Biochemist: The target is a bacterial DUF4240 domain-containing protein: MSLREEEKLFWDAIDQSNHNKDAHWSDYDIDQHLQDLVQYLSQLDKQQLLTFEKTLQLKLSQLYSAEIAELSTILESDFTEKDDVFNFNAYLSDDGFIYFRCWLILKGKEFFDDIQEDIQNFVSGKYSFDIGDTWAEGLLYVADEAYSVHHENEEESEIRDAVYLQYPEHHYDFAAGEIERDLLNGAELQARYPKLVKAICELRSE

The starting design is a 75-residue minibinder: MKQPLTLEYLVVEGDELHPRVNGRDYVLDLIGVEDDDIIAFKRRIVAELNLSLYAKAQLLSQIRKAVKAYKRRKR

In silico complex, binder last:
Amino acid sequence: MSLREEEKLFWDAIDQSNHNKDAHWSDYDIDQHLQDLVQYLSQLDKQQLLTFEKTLQLKLSQLYSAEIAELSTILESDFTEKDDVFNFNAYLSDDGFIYFRCWLILKGKEFFDDIQEDIQNFVSGKYSFDIGDTWAEGLLYVADEAYSVHHENEEESEIRDAVYLQYPEHHYDFAAGEIERDLLNGAELQARYPKLVKAICELRSE
Amino acid sequence: MKQPLTLEYLVVEGDELHPRVNGRDYVLDLIGVEDDDIIAFKRRIVAELNLSLYAKAQLLSQIRKAVKAYKRRKR
Repeated sequence: MSLREEEKLFWDAIDQSNHNKDAHWSDYDIDQHLQDLVQYLSQLDKQQLLTFEKTLQLKLSQLYSAEIAELSTILESDFTEKDDVFNFNAYLSDDGFIYFRCWLILKGKEFFDDIQEDIQNFVSGKYSFDIGDTWAEGLLYVADEAYSVHHENEEESEIRDAVYLQYPEHHYDFAAGEIERDLLNGAELQARYPKLVKAICELRSE
Repeated sequence: MKQPLTLEYLVVEGDELHPRVNGRDYVLDLIGVEDDDIIAFKRRIVAELNLSLYAKAQLLSQIRKAVKAYKRRKR
């Protein structure tokens, strides 16, 4: 199967399992989408599930970058405000960063591509989000959950572990301290991403 | 066998979070709590109760929401 066909299998699963992708973002439910994704994937054979999982781990690894981590900080970390200057106290859990990247993927291909191009596209006016929930841990487990519908697995992670072992180049669970550069903090985030920080911090202050 | 989530309650009393999950009471100290503490707390509950995939994801989301609300009130 070509890389193009593998990516189509992956994004079709995400898109076709999203039954609430109509205009109003407040109707989006991460847990419901994950449940529908498991049901969609349960119709696939083992090789297709392995292919889905392989692509998932690749997409998680592609999002392992300082800019994506800084987006997480802007959306999630504590900040103070004085005279329209936003000063962050950045904190990034290694596991939380994995769950945040799962959320970016679950929002779909267009969102994934736009954010990977430039995190400032988050406030382009094209997207909305619920500031209260930007973690989608369940995405890590959907292939194995789907596999278990038709098989009595000895391990809860048979699909995930097989892919992790076979494709070490797609590993995604590195510590935030191993990222390609030092992460911005304090007022540096506003200096680097002025429109993003202003829009998000004003929304978070409401 | 994997169990679904039954969250009987999830309450904040003073500086403590008190979920009752599948008939068991748990306590998380909220003073200075960070995301890694929340993750460790959830992992303990999941392991002890053998929760399903859906239950695992839902539990973390609910605990995290409650902690954020506590922190907002303390500001």

How does it sit?

Structural biologist: Every structure and outcome here is computed, not measured. On the binder's first helix, Asp36 hydrogen-bonds to target Tyr91 and Ser93, while Lys42 and Arg43 pair with target Glu137 and Asp95. Binder Ile39 and, on the second helix, Leu60 rest against target Tyr99 and Trp135. Binder Arg64 and Lys68 pair with target Glu76.

Biochemist: Binder Ser52, in a loop, has no steady contact. Would Ser52→Arg be a gain or a loss for binding?

Structural biologist: A predicted gain, making this candidate the incumbent. Arginine only grazes target Glu145 and Glu156, so general charge attraction may be responsible.

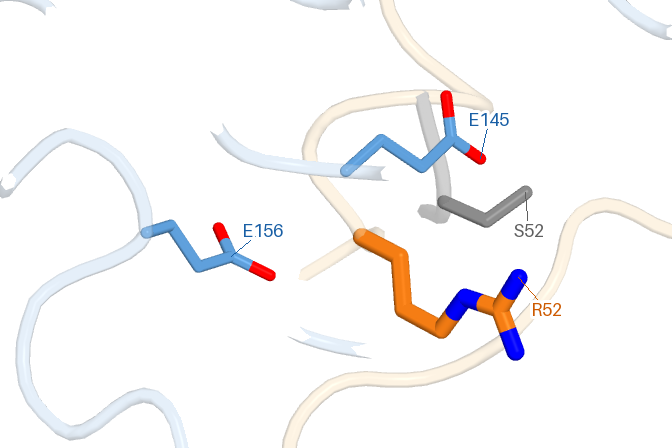
Ser52→Arg near target Glu145 and Glu156, with the old side chain gray, the new orange and target residues blue. Throughout, dashed lines are the polar contacts of just the one model drawn; the discussion ignores those that don't recur across predictions.

Biochemist: Binder Lys2 pairs with target Glu156, Leu53 meets target Tyr141 and Glu156, and Leu60 meets target Tyr99, Trp135 and Glu137. What's the outcome of Lys2→Met, Leu53→Phe and Leu60→Phe?

Structural biologist: A large predicted reduction. Met2 loses the salt bridge and Phe60 loses Glu137, while Phe53 retains its partners. The rings may fit poorly, but no substitution is isolated.

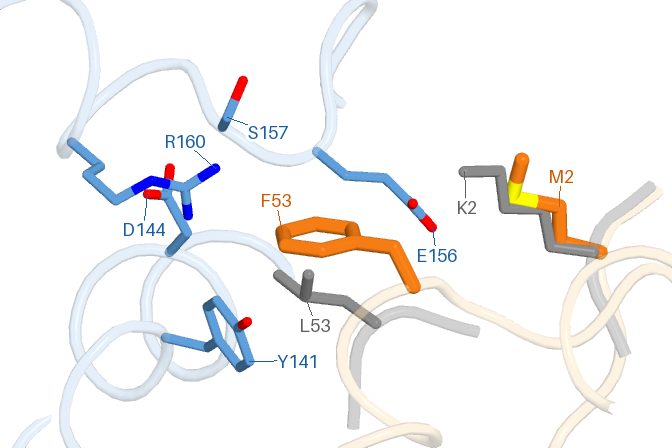
Leu53→Phe and Lys2→Met near target Tyr141 and Glu156.

Biochemist: Binder loop residue Glu34 touches target Tyr91, and Gln62 skims target Asp31. Assume Glu34→Ala and Gln62→Lys accompany Leu60→Phe at the aromatic patch. Is binding predicted to drop?

Structural biologist: Yes, sharply, and the binder cannot be placed reliably. Both candidates carrying Phe60 fare badly, making its bulk a suspect.

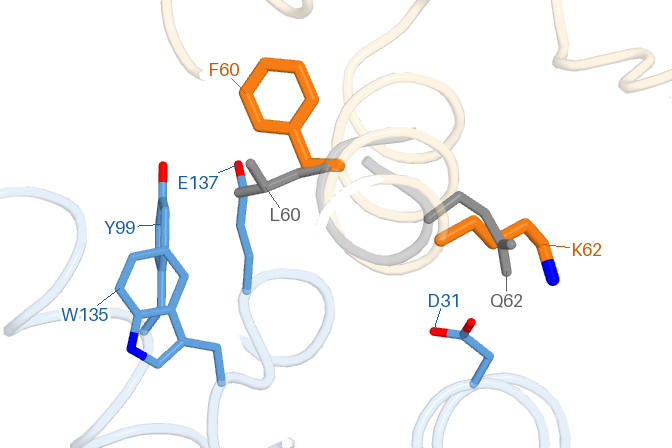
Leu60→Phe and Gln62→Lys with target Asp31, Tyr99 and Trp135.

Biochemist: Ser61, on the binder's second helix, brushes target Asp31. Would Ser61→Arg disrupt binding?

Structural biologist: No, predicted binding looks undisturbed, and the incumbent stays. Arginine reaches target Ile30 and bridges to Asp31 and Asp133, but the cost of desolvating those charges may cancel the benefit.

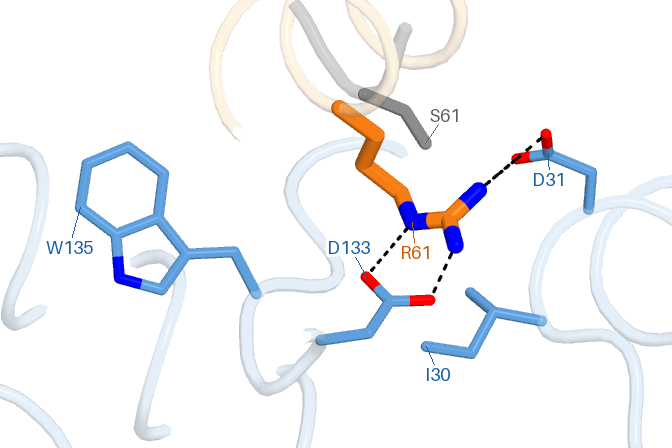
Ser61→Arg with target Ile30, Asp31 and Asp133.

Biochemist: Binder Arg43 bonds with target Asp95 and Tyr99, while Lys65 grazes target Asp133. Give me a call on Arg43→Leu with Lys65→Asn: keep, cut, or indifferent?

Structural biologist: Cut; predicted binding worsens greatly, with no dependable placement. Losing arginine's salt bridge and hydrogen bond is the likelier cause, though the substitutions come together.

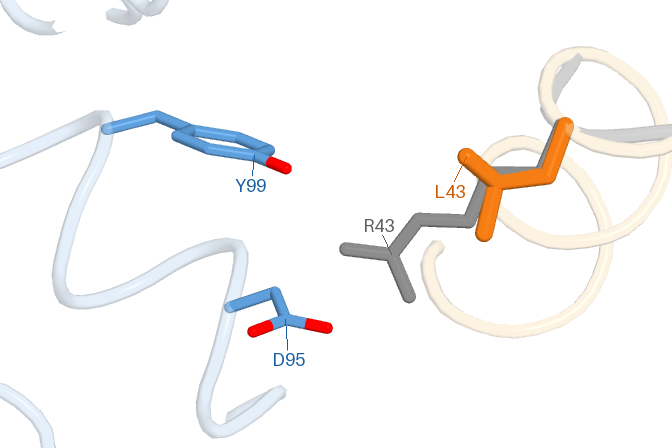
Arg43→Leu laid onto the earlier pose, beside target Asp95 and Tyr99.

Biochemist: On the binder's second helix, Leu53 meets target Tyr141 and Glu156, Tyr54 meets target Gln35, and Val67 has no steady partner. Are Leu53→Arg, Tyr54→Arg and Val67→Ile a gain or a loss?

Structural biologist: A large predicted loss. Arg53 and Arg54 pair with target Glu156 and Glu145, and Ile67 remains unengaged. Arg53 also approaches target Arg160, so repulsion may contribute.

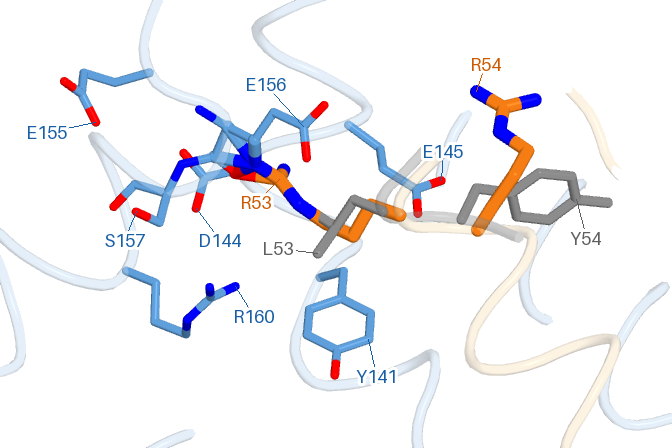
Leu53→Arg and Tyr54→Arg near target Glu145, Glu156 and Arg160.

Biochemist: Binder Lys2 bridges to target Glu156, and Lys56 skims target Glu137. What comes of Lys2→Ala with Lys56→Arg?

Structural biologist: A predicted improvement, and both enter the incumbent. Ala2 gives up the bridge, and Arg56 still only skims Glu137. Binder Tyr54 shifts to target Val38 and Gly138, and binder Gln62 hydrogen-bonds to target Asp31, suggesting that the helix settles differently.

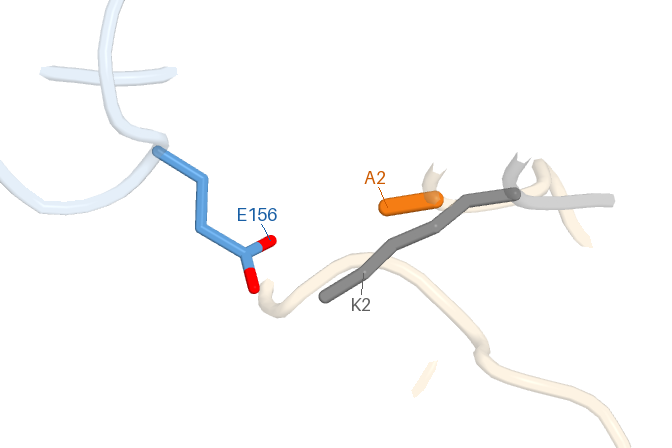
Lys2→Ala beside target Glu156.

Biochemist: Binder Ala2 hardly reaches target Glu156. Assume Ala2→Lys alone. Is binding predicted to drop?

Structural biologist: Yes, although the salt bridge returns. That isolates alanine as preferable to lysine here, for reasons the contacts don't explain.

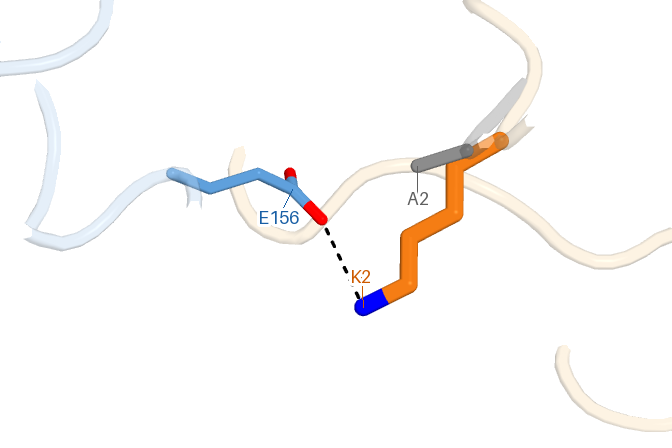
Ala2→Lys beside target Glu156.

Biochemist: With binder Ala2 near target Glu156 and Glu34 against target Tyr91, would Ala2→Lys plus Glu34→Thr disrupt binding?

Structural biologist: Yes, modelled binding weakens. Thr34 keeps Tyr91 and Lys2 regains its bridge. Since lysine alone loses ground, it could account for this.

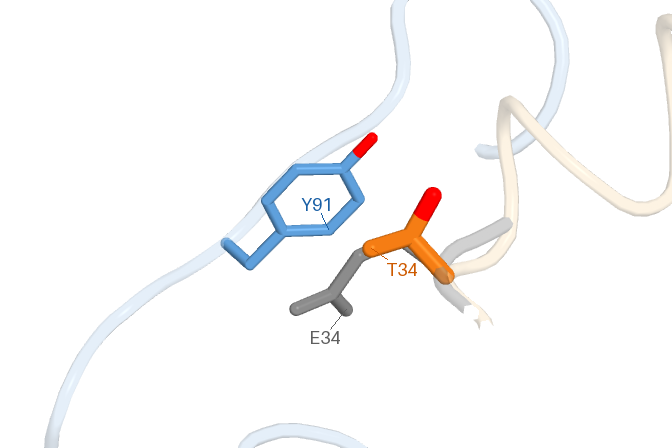
Glu34→Thr beside target Tyr91.

Biochemist: Binder Ala57 lies against target Glu137 and Tyr141. What's your call on Ala57→Gly, with Ala2→Leu and Glu34→Thr at those same loop contacts?

Structural biologist: Keep; predicted binding improves, and all three join the incumbent. Leu2 has no steady partner, Thr34 retains Tyr91, and Gly57 brushes target Glu137 and Gly138. Binder Leu53 gains target Asp144 and Glu145. Removing a methyl may let the helix reseat, but the credit can't be divided.

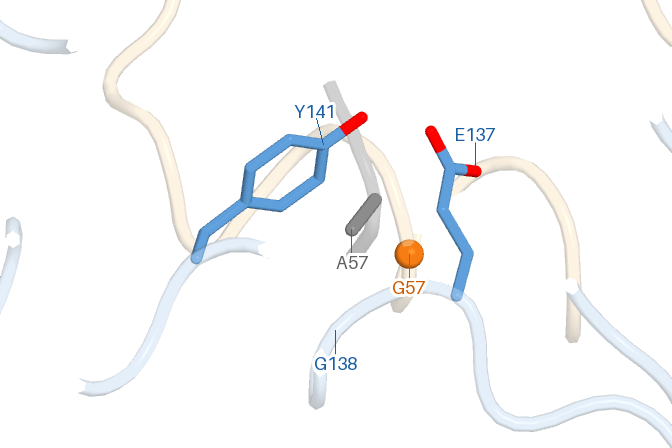
Ala57→Gly with target Glu137, Gly138 and Tyr141.

Biochemist: Binder Ile39 nestles against target Asp95, Tyr99 and Trp135, and Leu53 against target Tyr141 and nearby acids. Is Ile39→Lys with Leu53→Phe a gain or a loss?

Structural biologist: A large predicted loss, leaving no trustworthy arrangement. Burying a charge at 39 or crowding 53 could each be responsible.

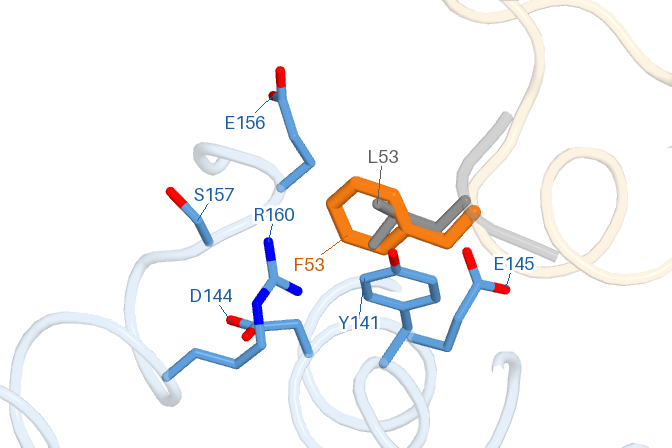
Leu53→Phe laid onto the earlier pose, near target Tyr141, Asp144 and Glu145.

Biochemist: Binder Arg56 now leans on target Tyr141, close to the target's positive Arg160. What's the binding outcome of Arg56→Leu?

Structural biologist: No meaningful predicted shift, so arginine stays. Leucine keeps Tyr141 and removes the like charge, but binder Leu53 loses target Asp144. Those effects may offset each other.

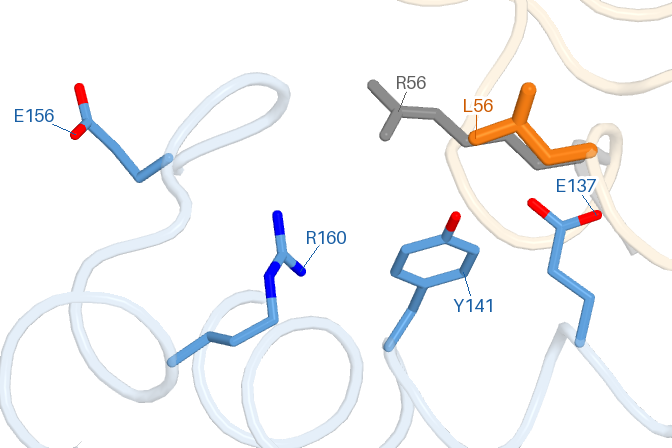
Arg56→Leu near target Tyr141 and Arg160.

Biochemist: The binder's terminal Arg75 hydrogen-bonds to the backbone of target Arg204. With Arg75→Ile, is binding predicted to drop?

Structural biologist: Yes, it is expected to fall. Isoleucine makes no lasting contact, and its side chain cannot donate that bond. This may explain the drop, though contacts around binder Leu53 also rearrange.

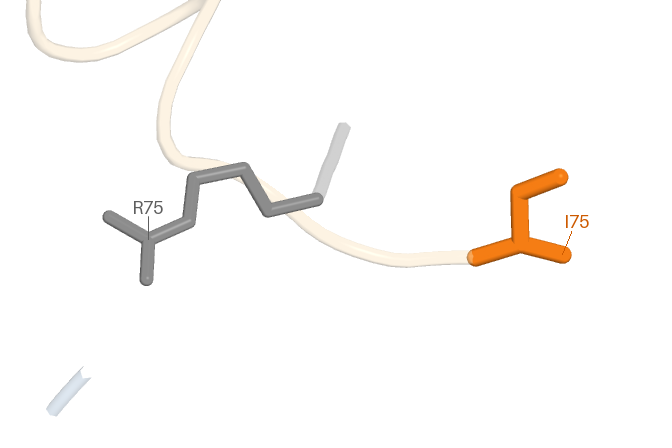
Arg75→Ile, with the old binder laid onto the new pose and no target residue close enough to draw.

Biochemist: Binder Lys42 forms a salt bridge with target Glu137. Would Lys42→Tyr disrupt binding?

Structural biologist: Yes, severely, in the prediction. Tyrosine still touches Glu137 and hydrogen-bonds to it, which suggests that a neutral ring cannot replace the positive charge.

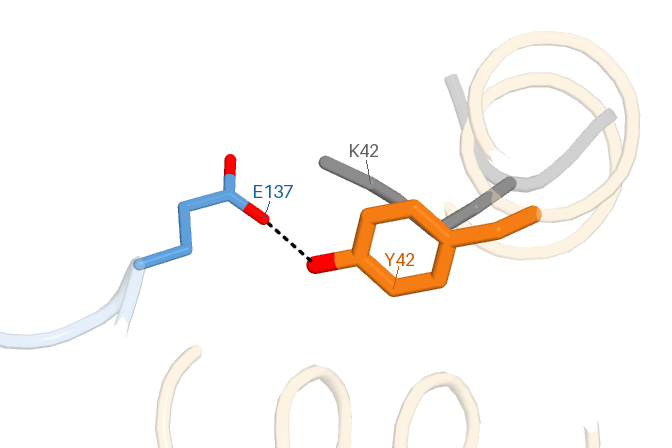
Lys42→Tyr beside target Glu137.

Biochemist: Back to binder Arg56, against target Tyr141. Arg56→Gly: keep, cut, or indifferent?

Structural biologist: Indifferent; computed binding is flat and the incumbent stands. Glycine just brushes target Glu137, while binder Arg52 gains bonds to target Glu145 and Ser148. Either that compensates, or the side chain at 56 contributes little.

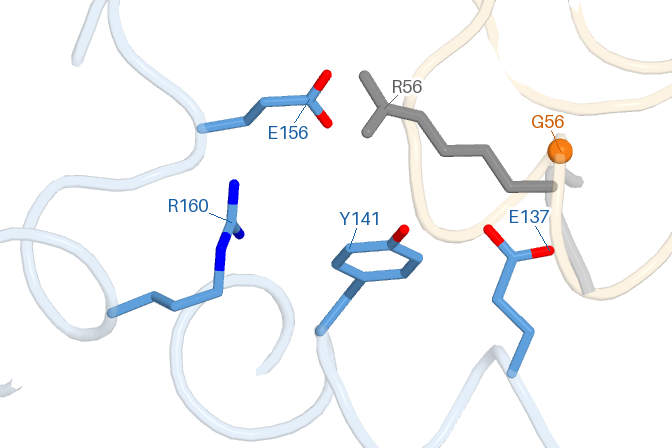
Arg56→Gly near target Glu137, Tyr141 and Arg160.

Biochemist: Binder Asp36 hydrogen-bonds to target Tyr91 and Ser93, while the incumbent's Arg52 has no steady contact. Is Asp36→Glu with Arg52→Asn a gain or a loss?

Structural biologist: A large predicted loss, without a reliable docking position. Glutamate's extra carbon may spoil the hydrogen-bond geometry, but the previously helpful Arg52 disappears too.

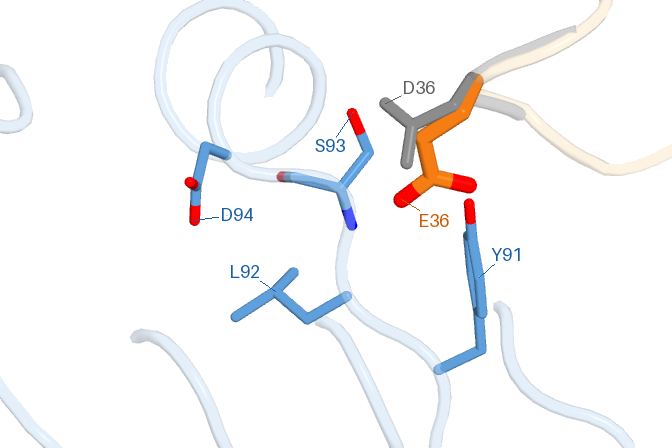
Asp36→Glu laid onto the earlier pose, beside target Tyr91 and Ser93.

Biochemist: Binder Leu53 and Arg56 share target Tyr141, and Leu53 also touches target Asp144, Glu145 and Glu156. What's the outcome of Leu53→Asn with Arg56→His?

Structural biologist: A large predicted reduction. Asn53 contacts target Tyr141, Glu145 and Glu155, and His56 contacts target Glu137 and Tyr141. Since 56 tolerates leucine and glycine, I suspect the loss of nonpolar surface at 53, though histidine isn't cleared.

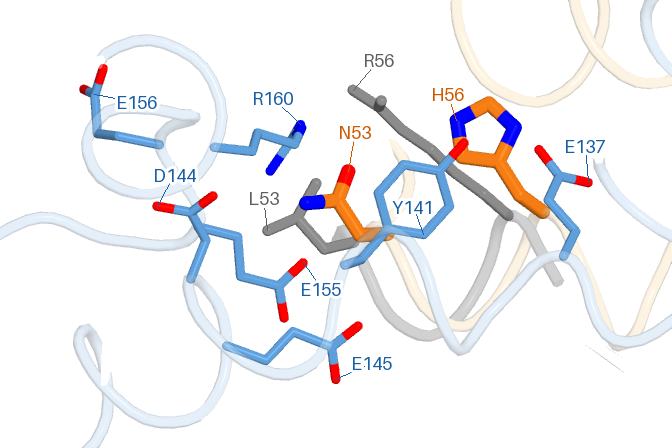
Leu53→Asn and Arg56→His near target Glu137, Tyr141, Glu145 and Glu155.

Biochemist: Which design comes out best overall?

Structural biologist: The incumbent carrying Lys2→Leu, Glu34→Thr, Ser52→Arg, Lys56→Arg and Ala57→Gly. Its interface is confidently modelled, and its predicted binding is far better than the start's: MLQPLTLEYLVVEGDELHPRVNGRDYVLDLIGVTDDDIIAFKRRIVAELNLRLYARGQLLSQIRKAVKAYKRRKR

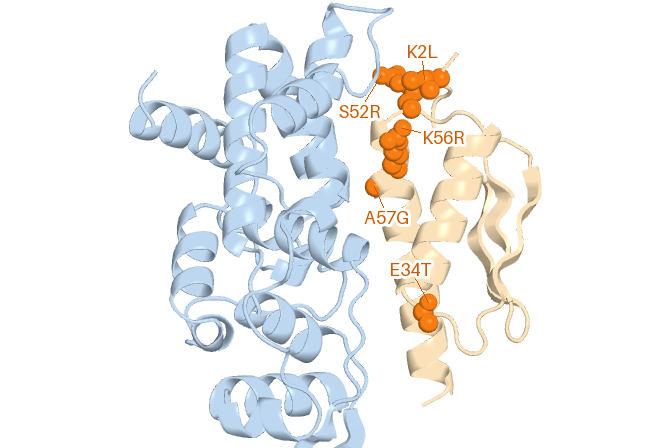
The final complex, with the target pale blue, the binder pale orange and side chains that differ from the start as orange spheres.

Biochemist: So what does this target want from a binder?

Structural biologist: The predictions favor aliphatic side chains on its aromatics: binder Ile39 and Leu60 on target Tyr99 and Trp135, and binder Leu53 on target Tyr141. Around these, they favor a short acid at 36 for target Tyr91 and Ser93, positive charges at 42 and 43 for target Glu137 and Asp95, and arginines at 52 and 75. Single substitutions support 42, 52 and 75; the rest are inferred from combinations.

Binder positions 56 and 61 tolerate the single substitutions tried, and Leu2, Thr34 and Gly57 are favored as a set. The predictions disfavor lysine at 2 and, less certainly, lysine at 39, phenylalanine at 60, and aromatic or polar residues at 53. Even on this acidic surface, an added salt bridge need not improve predicted binding.